User: The target is a putative serine acetyltransferase from Myxococcaceae, possibly just one domain of it.

Target sequence: MGPTALTFYRAAKRLQAHPRLANVVATVGDRIHNSHVDTKAVLHPTVELGYGGIGVIIAPGVEIGENSFISQNVSLEPLPGVDGVPRVGRDVYIGVGAQVLGPVVIGDGAKIGANAIVMEDVAPGATVAGIPARELKRQAPPTGT

Starting minibinder: SKIIKRLFRKLRRLVRKYLESEDKSEKALQKVVKRFQKIIDEFKKVAKRSPKENKKVRKTFIARAAFLAMAIANGMPVSEVEKFLNED

The two are predicted to dock like this:
């Protein structure tokens, strides 16, 4: 895989015993991708960012589980005045431009719609969308009569 | 300018030697990173003497150095970074 925001993030984490060099690597990665993936965030190695992480903001302390996909221009950040940051489970999809704010948990397998504003926990497997994000109602299958 | 070009050539040679080496142990990585940092420190001293005149050169050096540091931290194959290693 060519150099992405994650390539620079991983390099900076590997170099953390040399914080000045690590910071240079992280800063250049941020500038190239117009992004910020903080080295204190904990991203599973299988996490992918859309278009190499263009426009992505991932705050310190954010956790992202295996096989999750974070689209371009997504923000995972604290809410001002509120302690804590998002925790994202495994197999999660976060759509383009969504903002996940505060100490919320995004359950395994959840799907976050494009440009959604998520400030509350999302149940495993749920799909949420909108501003503010709300769970999309499941359509009844035809078998139910 | 001449001193800065020499420093970057030194940096490229250091990185090439490491990436071509079969020893990718943590000890080997830390050794090459220490030498890398010393070259960066020397560059910073040189750049301080004429900060306005060295602004563009400083920016270019730091960007290129960041790519090389990323390459050694990830243990990238020389073939993936050849362009940055062969600029003279």
């Amino acid at each position: 895989m060519g150099p992405t925001a994650l390539t620079f993030y991983r390099a900076a984490k590997r170099l953390q015993a040399h914080p000045r060099l690590a910071n240079v690597v992280a800063t250049v990665g941020d500038r190239i991708h117009n992004s910020h993936v903080d080295t204190k965030a904990v991203l599973h190695p299988t996490v992918e960012l859309g278009y190499g992480g263009i426009g992505v903001i991932i705050a310190p302390g954010v956790e992202i589980g295996e096989n999750s996909f974070i689209s371009q221009n997504v923000s995972l950040e604290p809410l001002p005045g509120v302690d804590g940051v998002p925790r994202v489970g495994r197999d999660v999809y976060i759509g383009v431009g969504a903002q996940v704010l505060g100490p919320v948990v995004i359950g395994d397998g959840a799907k976050i719609g494009a440009n959604a504003i998520v400030m509350e926990d999302v149940a495993p497997g749920a799909t949420v969308a909108g501003i503010p994000a709300r769970e999309l109602k499941r359509q009844a299958p035809p078998t139910g009569t | 300018s001449k001193i800065i070009k020499r420093l970057f050539r030194k940096l490229r040679r250091l990185v090439r030697k490491y990436l071509e080496s079969e020893d990718k142990s943590e000890k080997a990585l830390q050794k090459v990173v220490k030498r890398f940092q010393k070259i960066i420190d020397e560059f910073k001293k040189v750049a301080k003497r004429s900060p306005k005149e060295n602004k563009k050169v400083r920016k270019t050096f730091i960007a290129r150095a960041a790519f090389l540091a990323m390459a050694i931290a990830n243990g990238m194959p020389v073939s993936e970074v050849e362009k940055f290693l062969n600029e003279d």

Model: All structures and changes in binding described here come from computation, not measurement.

User: Round 1 edits the binder with L29A/F67Y/A69V. The old residues touch the target's R14, F8 and L21, respectively. What happens?

Model: The variant scores far below the start, which remains the running best. The model cannot place it reliably, so there are no new contacts to read. Lost bulk, an added hydroxyl or crowding could each be responsible.

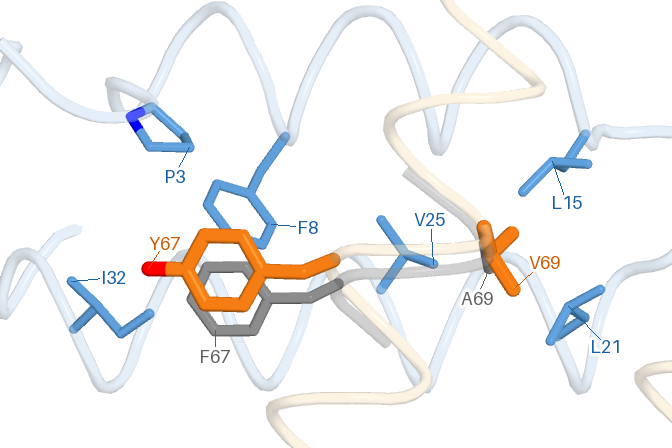
F67Y and A69V near target F8 and L21, with old side chains gray, new ones orange and target residues blue. The close-ups each come from a single predicted structure, whose polar contacts are dashed; the text counts only contacts that most of the models share.

User: Round 2 is L29E/F36Y/Q37S, all on helix 2. L29 rests on target R14 and F36 on target L21, while Q37 grazes target R20 and L21.

Model: This is a far poorer predicted binder and is dropped. Again no dependable pose emerges. Making two hydrophobic contacts more polar may be costly, but the edits cannot be separated.

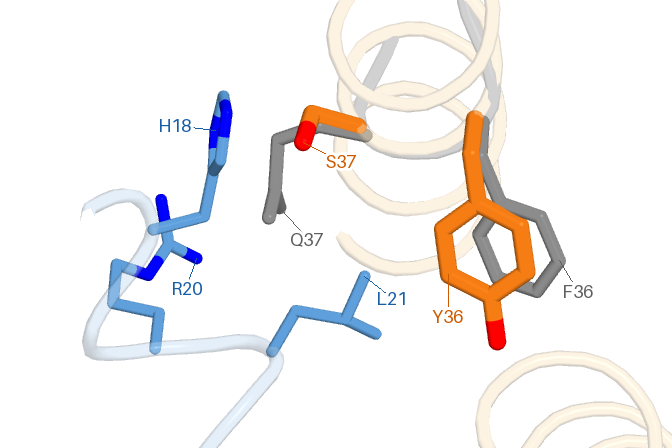
Q37S and F36Y overlaid on the earlier pose, beside target H18, R20 and L21.

User: Round 3 is M70V, on helix 3. The methionine reaches target P3, T7, F8 and A11.

Model: Predicted binding is about unchanged, so the start stays. Valine keeps only F8 and A11, suggesting that this hydrophobic pair is what matters here.

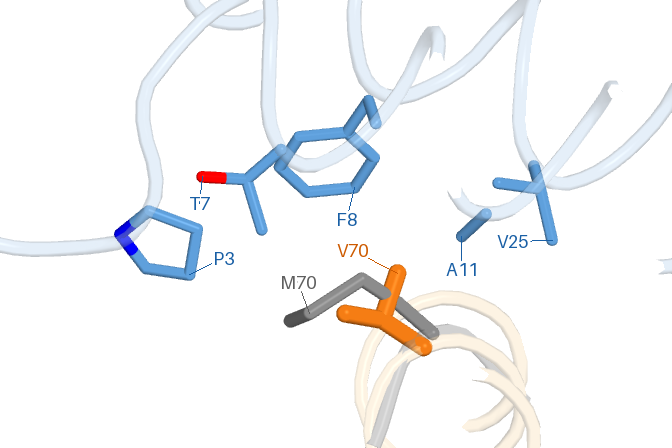
M70V beside target P3, T7, F8 and A11.

User: Round 4 is E26I/K34N/A69I. E26 forms a salt bridge with target R14, K34 brushes target H18, and A69 meets target L21.

Model: The set is expected to hurt and is not kept. N34 hydrogen-bonds to H18 and I69 meets target L15, but I26 has no stable partner. Binder L29 and A73 also lose their packing against R14, so a weaker hold on that arginine may be the cost.

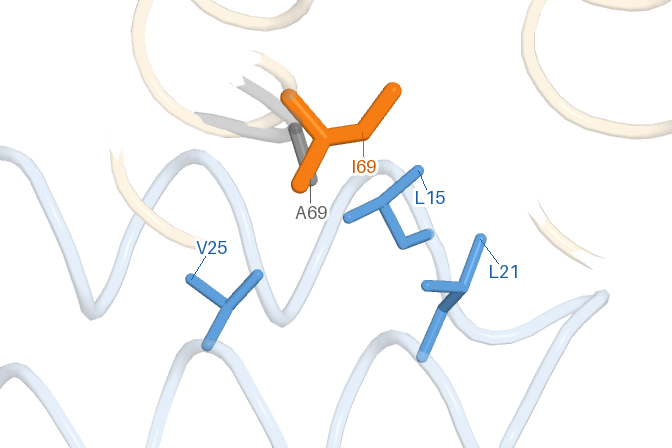
A69I among target L15, L21 and V25.

User: Round 5 is K44F/M70V/N74E. K44 sits near the like charge of target R20, M70 covers the patch around target F8, and N74 skims target T7, R10 and A11.

Model: The model finds this more likely to bind, and it becomes the running best. F44 lies against target R20 and V24, V70 holds F8 and A11, and E74 touches T7 and makes a salt bridge with R10. Since M70V alone was neutral, the gain probably comes from removing the repulsion, adding the charge pair, or both.

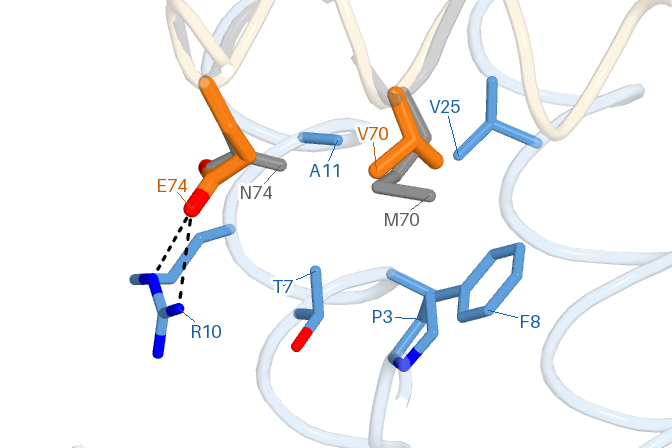
M70V and N74E beside target T7, F8, R10 and A11.

User: Round 6 is I62V. The isoleucine leans on target V24.

Model: It scores level with the running best and is not adopted. The shorter valine only grazes target V24 and V28, so the original contact seems to contribute little.

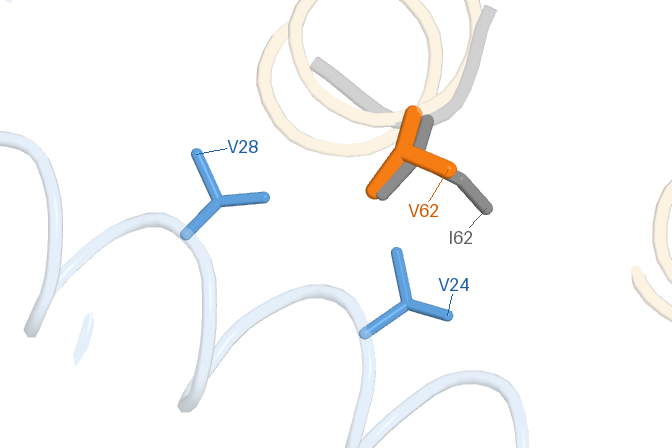
I62V near target V24 and V28.

User: Round 7 replaces that same V24 contact with a charged residue, I62K.

Model: The prediction hardly moves, and I62 stays. Lysine also just skims target V24 and V28. Tolerating both a smaller and a charged side chain suggests a position at the interface's edge.

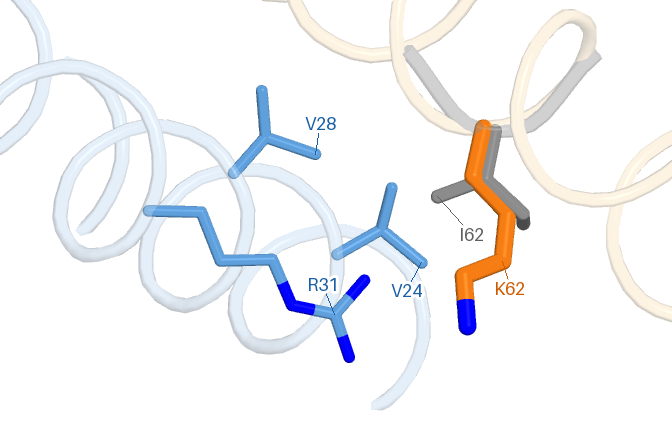
I62K near target V24, V28 and R31.

User: Round 8 is A73D. The alanine nestles against target A11, R14 and L15, and its backbone hydrogen-bonds to R14.

Model: The edit is computed to be unfavorable and is discarded. D73 gains a salt bridge to R14 but loses L15, while binder E26 and L29 both lose their contacts with R14. The aspartate seems to displace existing partners and bring charge into a snug, partly hydrophobic spot.

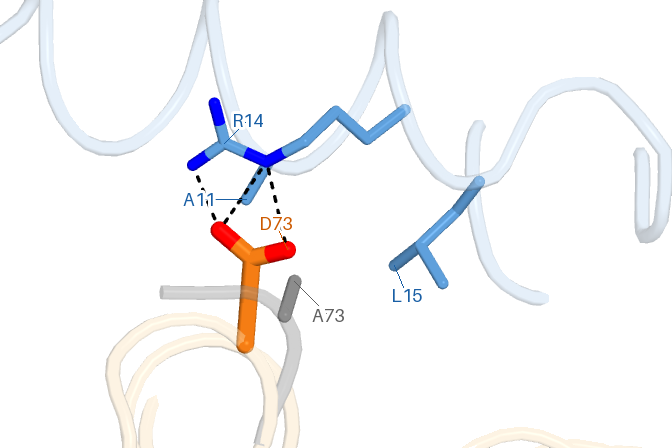
A73D beside target A11, R14 and L15.

User: Round 9 is E26A/Q30E/E74K. E26 pairs with target R14, Q30 lightly touches target H18, and E74 contacts target T7 and pairs with R10.

Model: These edits are expected to hurt greatly, so none is kept. E30 gains a hydrogen bond to H18, but both salt bridges disappear and K74 merely brushes T7. Losing those acids and putting a positive charge near R10 are plausible causes.

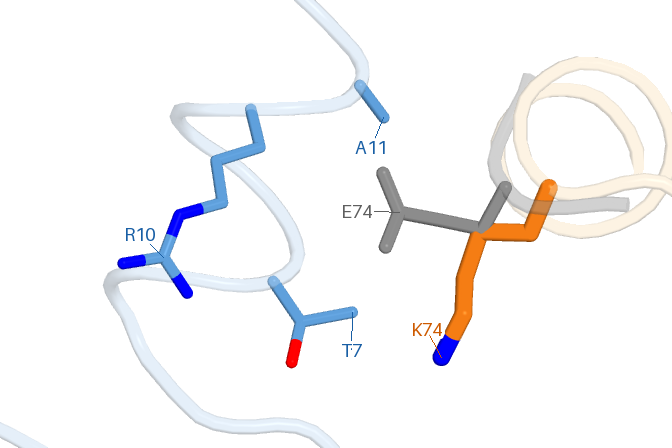
E74K near target T7, R10 and A11.

User: Round 10 is Q37R/V70F/E74L. Q37 now contacts target H18 and R20 and hydrogen-bonds to the L21 backbone. V70 sits on target F8 and A11, and E74 pairs with target R10.

Model: The variant falls far below the running best in predicted binding and is dropped, with no trustworthy pose. Arginine might repel R20, phenylalanine might crowd its site, and leucine cannot form a salt bridge.

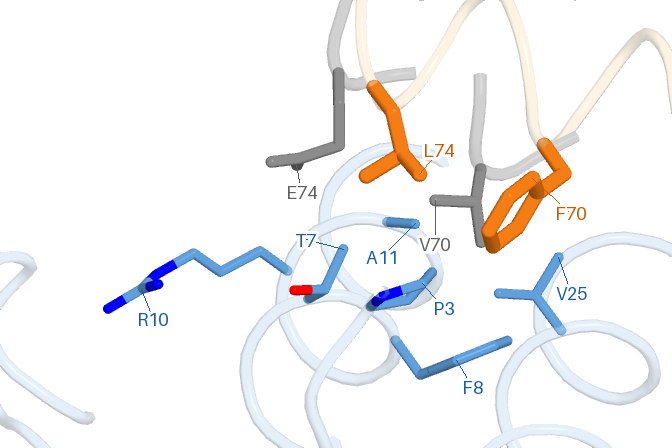
V70F and E74L beside target F8, R10 and A11.

User: Round 11 is A63R, on helix 3. The alanine makes only slight contact with target V28.

Model: This edit is expected to help and joins the running best. R63 itself only grazes target V28 and I32, which does not explain the gain. However, binder F84 on helix 4 now reaches target G2 and P3, so the effect may be indirect.

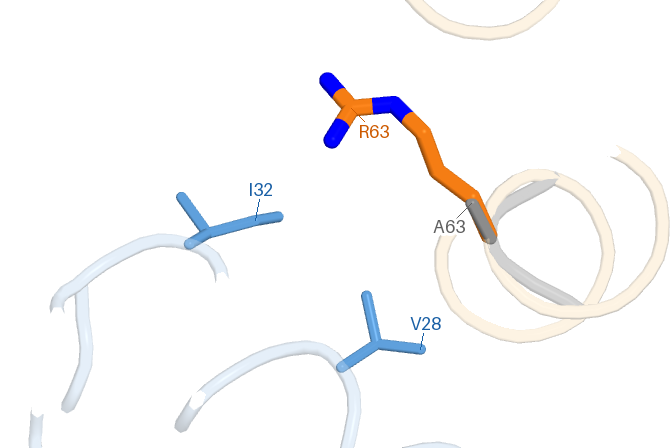
A63R near target V28 and I32.

User: Round 12 is L29F/Q37N/I62R. The old residues lie against target R14, H18 and V24, respectively.

Model: The result is a better predicted binder, and all three carry forward. F29 keeps R14, N37 keeps H18, and R62 skims target V24, T27 and V28, while binder A69 and A73 lose some packing. An aromatic ring may suit arginine's flat, charged end, but the contacts do not single out a cause.

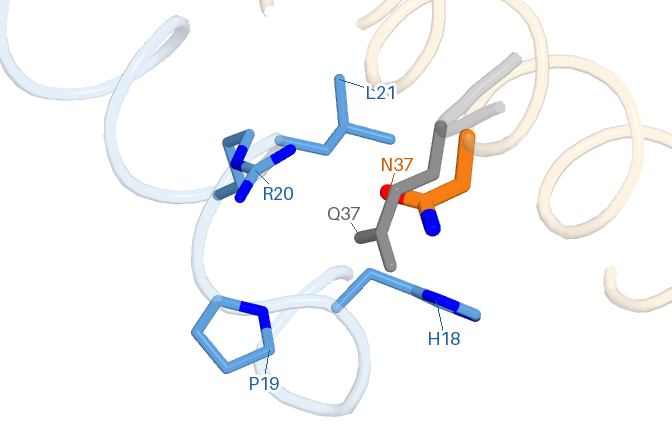
Q37N beside target H18, R20 and L21.

User: Round 13 is V33A. The valine touches target L15 and H18.

Model: There is no clear predicted change, so V33 stays. Alanine keeps H18 and loses L15, but binder F29 picks up L15 and binder Q30 hydrogen-bonds to H18 and the target's R14 backbone. These neighbors may compensate.

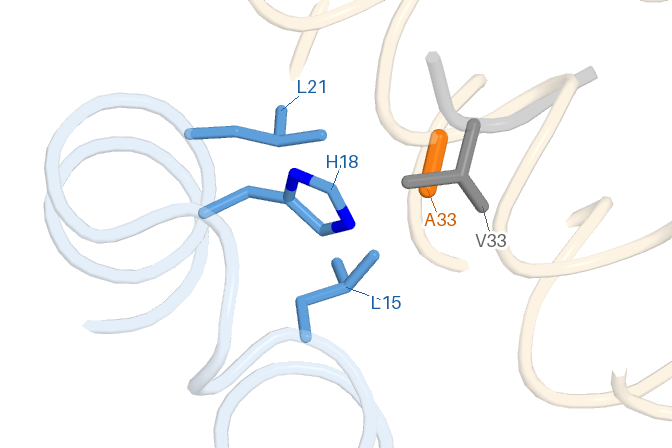
V33A among target L15, H18 and L21.

User: Round 14 is R63M/A73R/E74V. R63 grazes target V28, A73 touches target A11 and hydrogen-bonds to R14 through its backbone, and E74 pairs with target R10.

Model: By the model, this is much less likely to bind, and it is set aside. Its placement is too uncertain to give contacts. A bulky positive residue beside R14 could be harmful, as could losing R63 or the R10 salt bridge.

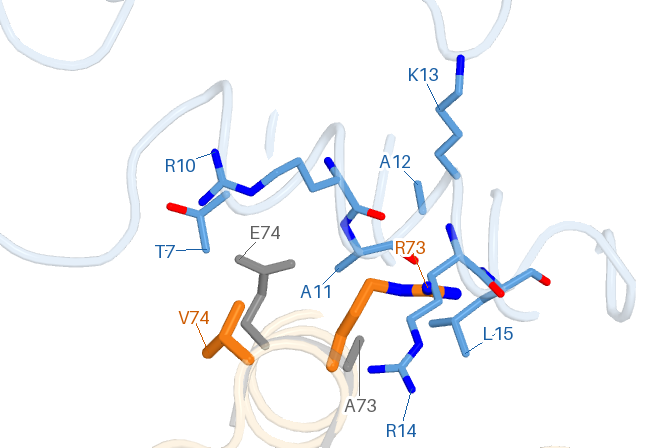
A73R and E74V overlaid on the earlier pose, near target R10, A11 and R14.

User: Round 15 is A66T/F67G/F84V. A66 meets target V24 and V28, F67 covers target P3, F8 and I32, and F84 touches target G2 and P3.

Model: The combination is computed to be strongly unfavorable and is dropped. No reliable complex is predicted. Removing two aromatic rings probably sacrifices hydrophobic contact, glycine can destabilize a helix, and threonine may crowd position 66.

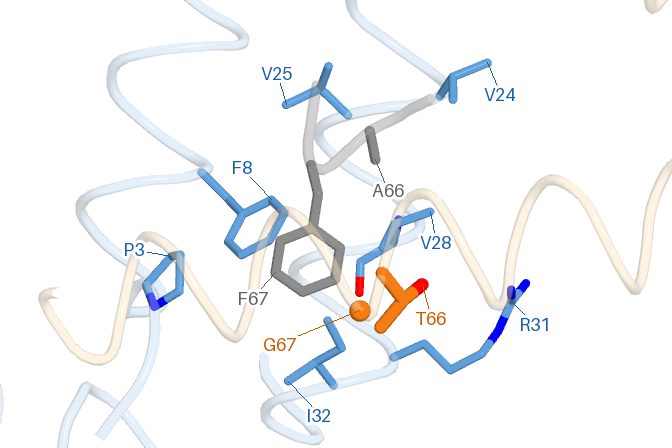
A66T and F67G overlaid on the earlier pose, near target F8, V24, V28 and I32.

User: Round 16 changes only the alanine facing target V24 and V28, with A66V.

Model: It scores far below the running best, so A66 stays. Valine contacts target V25 and V28 instead. Despite some gains elsewhere, binder N37, I40 and F44 lose contacts with target H18, R20 and V24, respectively. A branched side chain probably does not fit without shifting the helices, which could also apply to threonine.

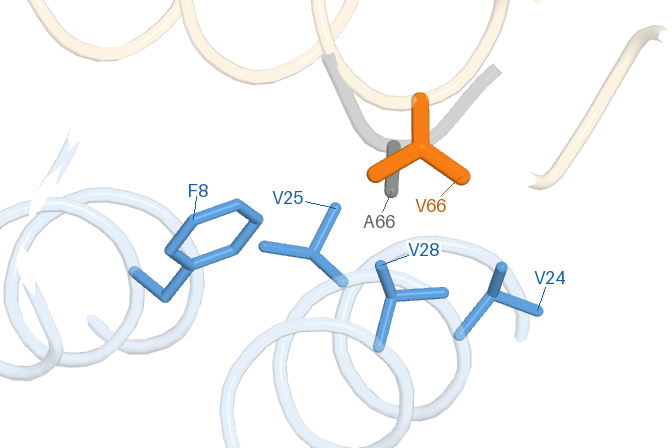
A66V among target V24, V25 and V28.

User: Round 17 is F29M. The ring lies against target R14.

Model: Methionine makes a poorer predicted binder, and F29 is retained. M29 still touches R14, but binder N37 loses target H18 and binder E74 loses its packing against target R10. This supports a preference for the ring, whose rigidity may steady the interface.

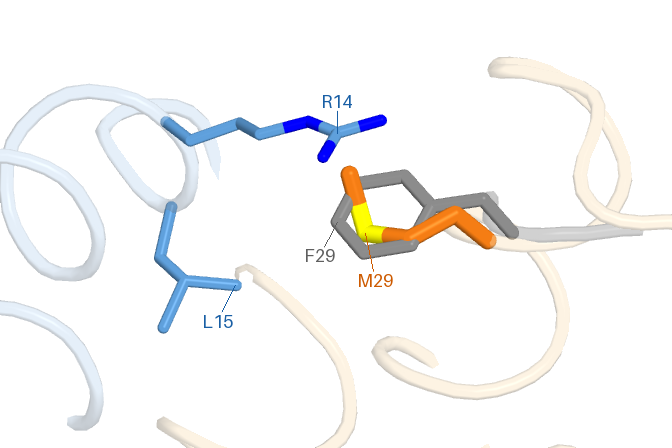
F29M beside target R14 and L15.

User: Round 18 is N37D/D41S/F84L. N37 touches target H18, D41 forms a salt bridge with target R20, and F84 contacts target G2 and P3.

Model: The model rates it about equal, leaving the running best in place. D37 keeps H18 and takes over the R20 salt bridge as S41 lets go, while L84 retains P3. The acid seems able to serve from either position.

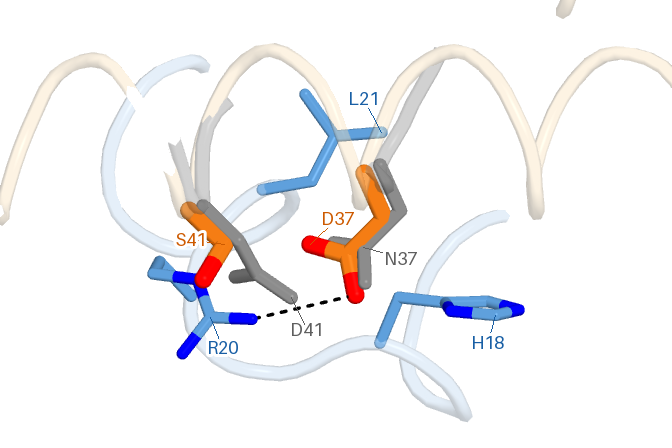
N37D and D41S near target H18, R20 and L21.

User: Which design is best overall, and what does this target want?

Model: The best is the round 12 design, carrying L29F/Q37N/K44F/I62R/A63R/M70V/N74E. It is a far better predicted binder than the start, with a confidently modelled interface.

Final sequence: SKIIKRLFRKLRRLVRKYLESEDKSEKAFQKVVKRFNKIIDEFFKVAKRSPKENKKVRKTFRRRAAFLAVAIAEGMPVSEVEKFLNED

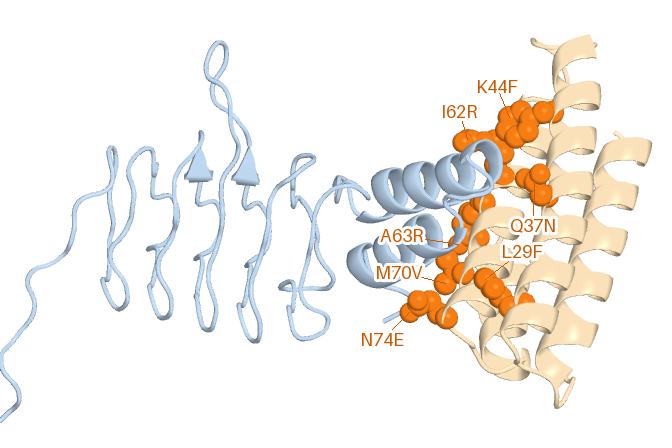
The final complex, with the target pale blue, the binder pale orange and side chains that differ from the start as orange spheres.

The predictions favor hydrophobic coverage of the target's helices, with acids placed to meet its arginines. On the binder, E26 pairs with target R14, E74 with target R10, and D41, or apparently D37, with target R20. Every variant that replaces E26 or E74 scores lower, though always alongside other edits.

For packing, they favor binder F29 against target R14, F36, I40 and F44 around target R20, L21 and V24, and F67 with V70 around target F8. Binder F84 extends the interface to target P3, where leucine also seems acceptable. Arginine is favored at binder position 63, perhaps indirectly, while positions 33 and 62 tolerate the changes tried.

They favor keeping alanine at binder positions 66 and 73, and possibly 69. The things to avoid are extra bulk in those tight spots, positive charges facing the target's arginines, and a new salt bridge that displaces existing contacts.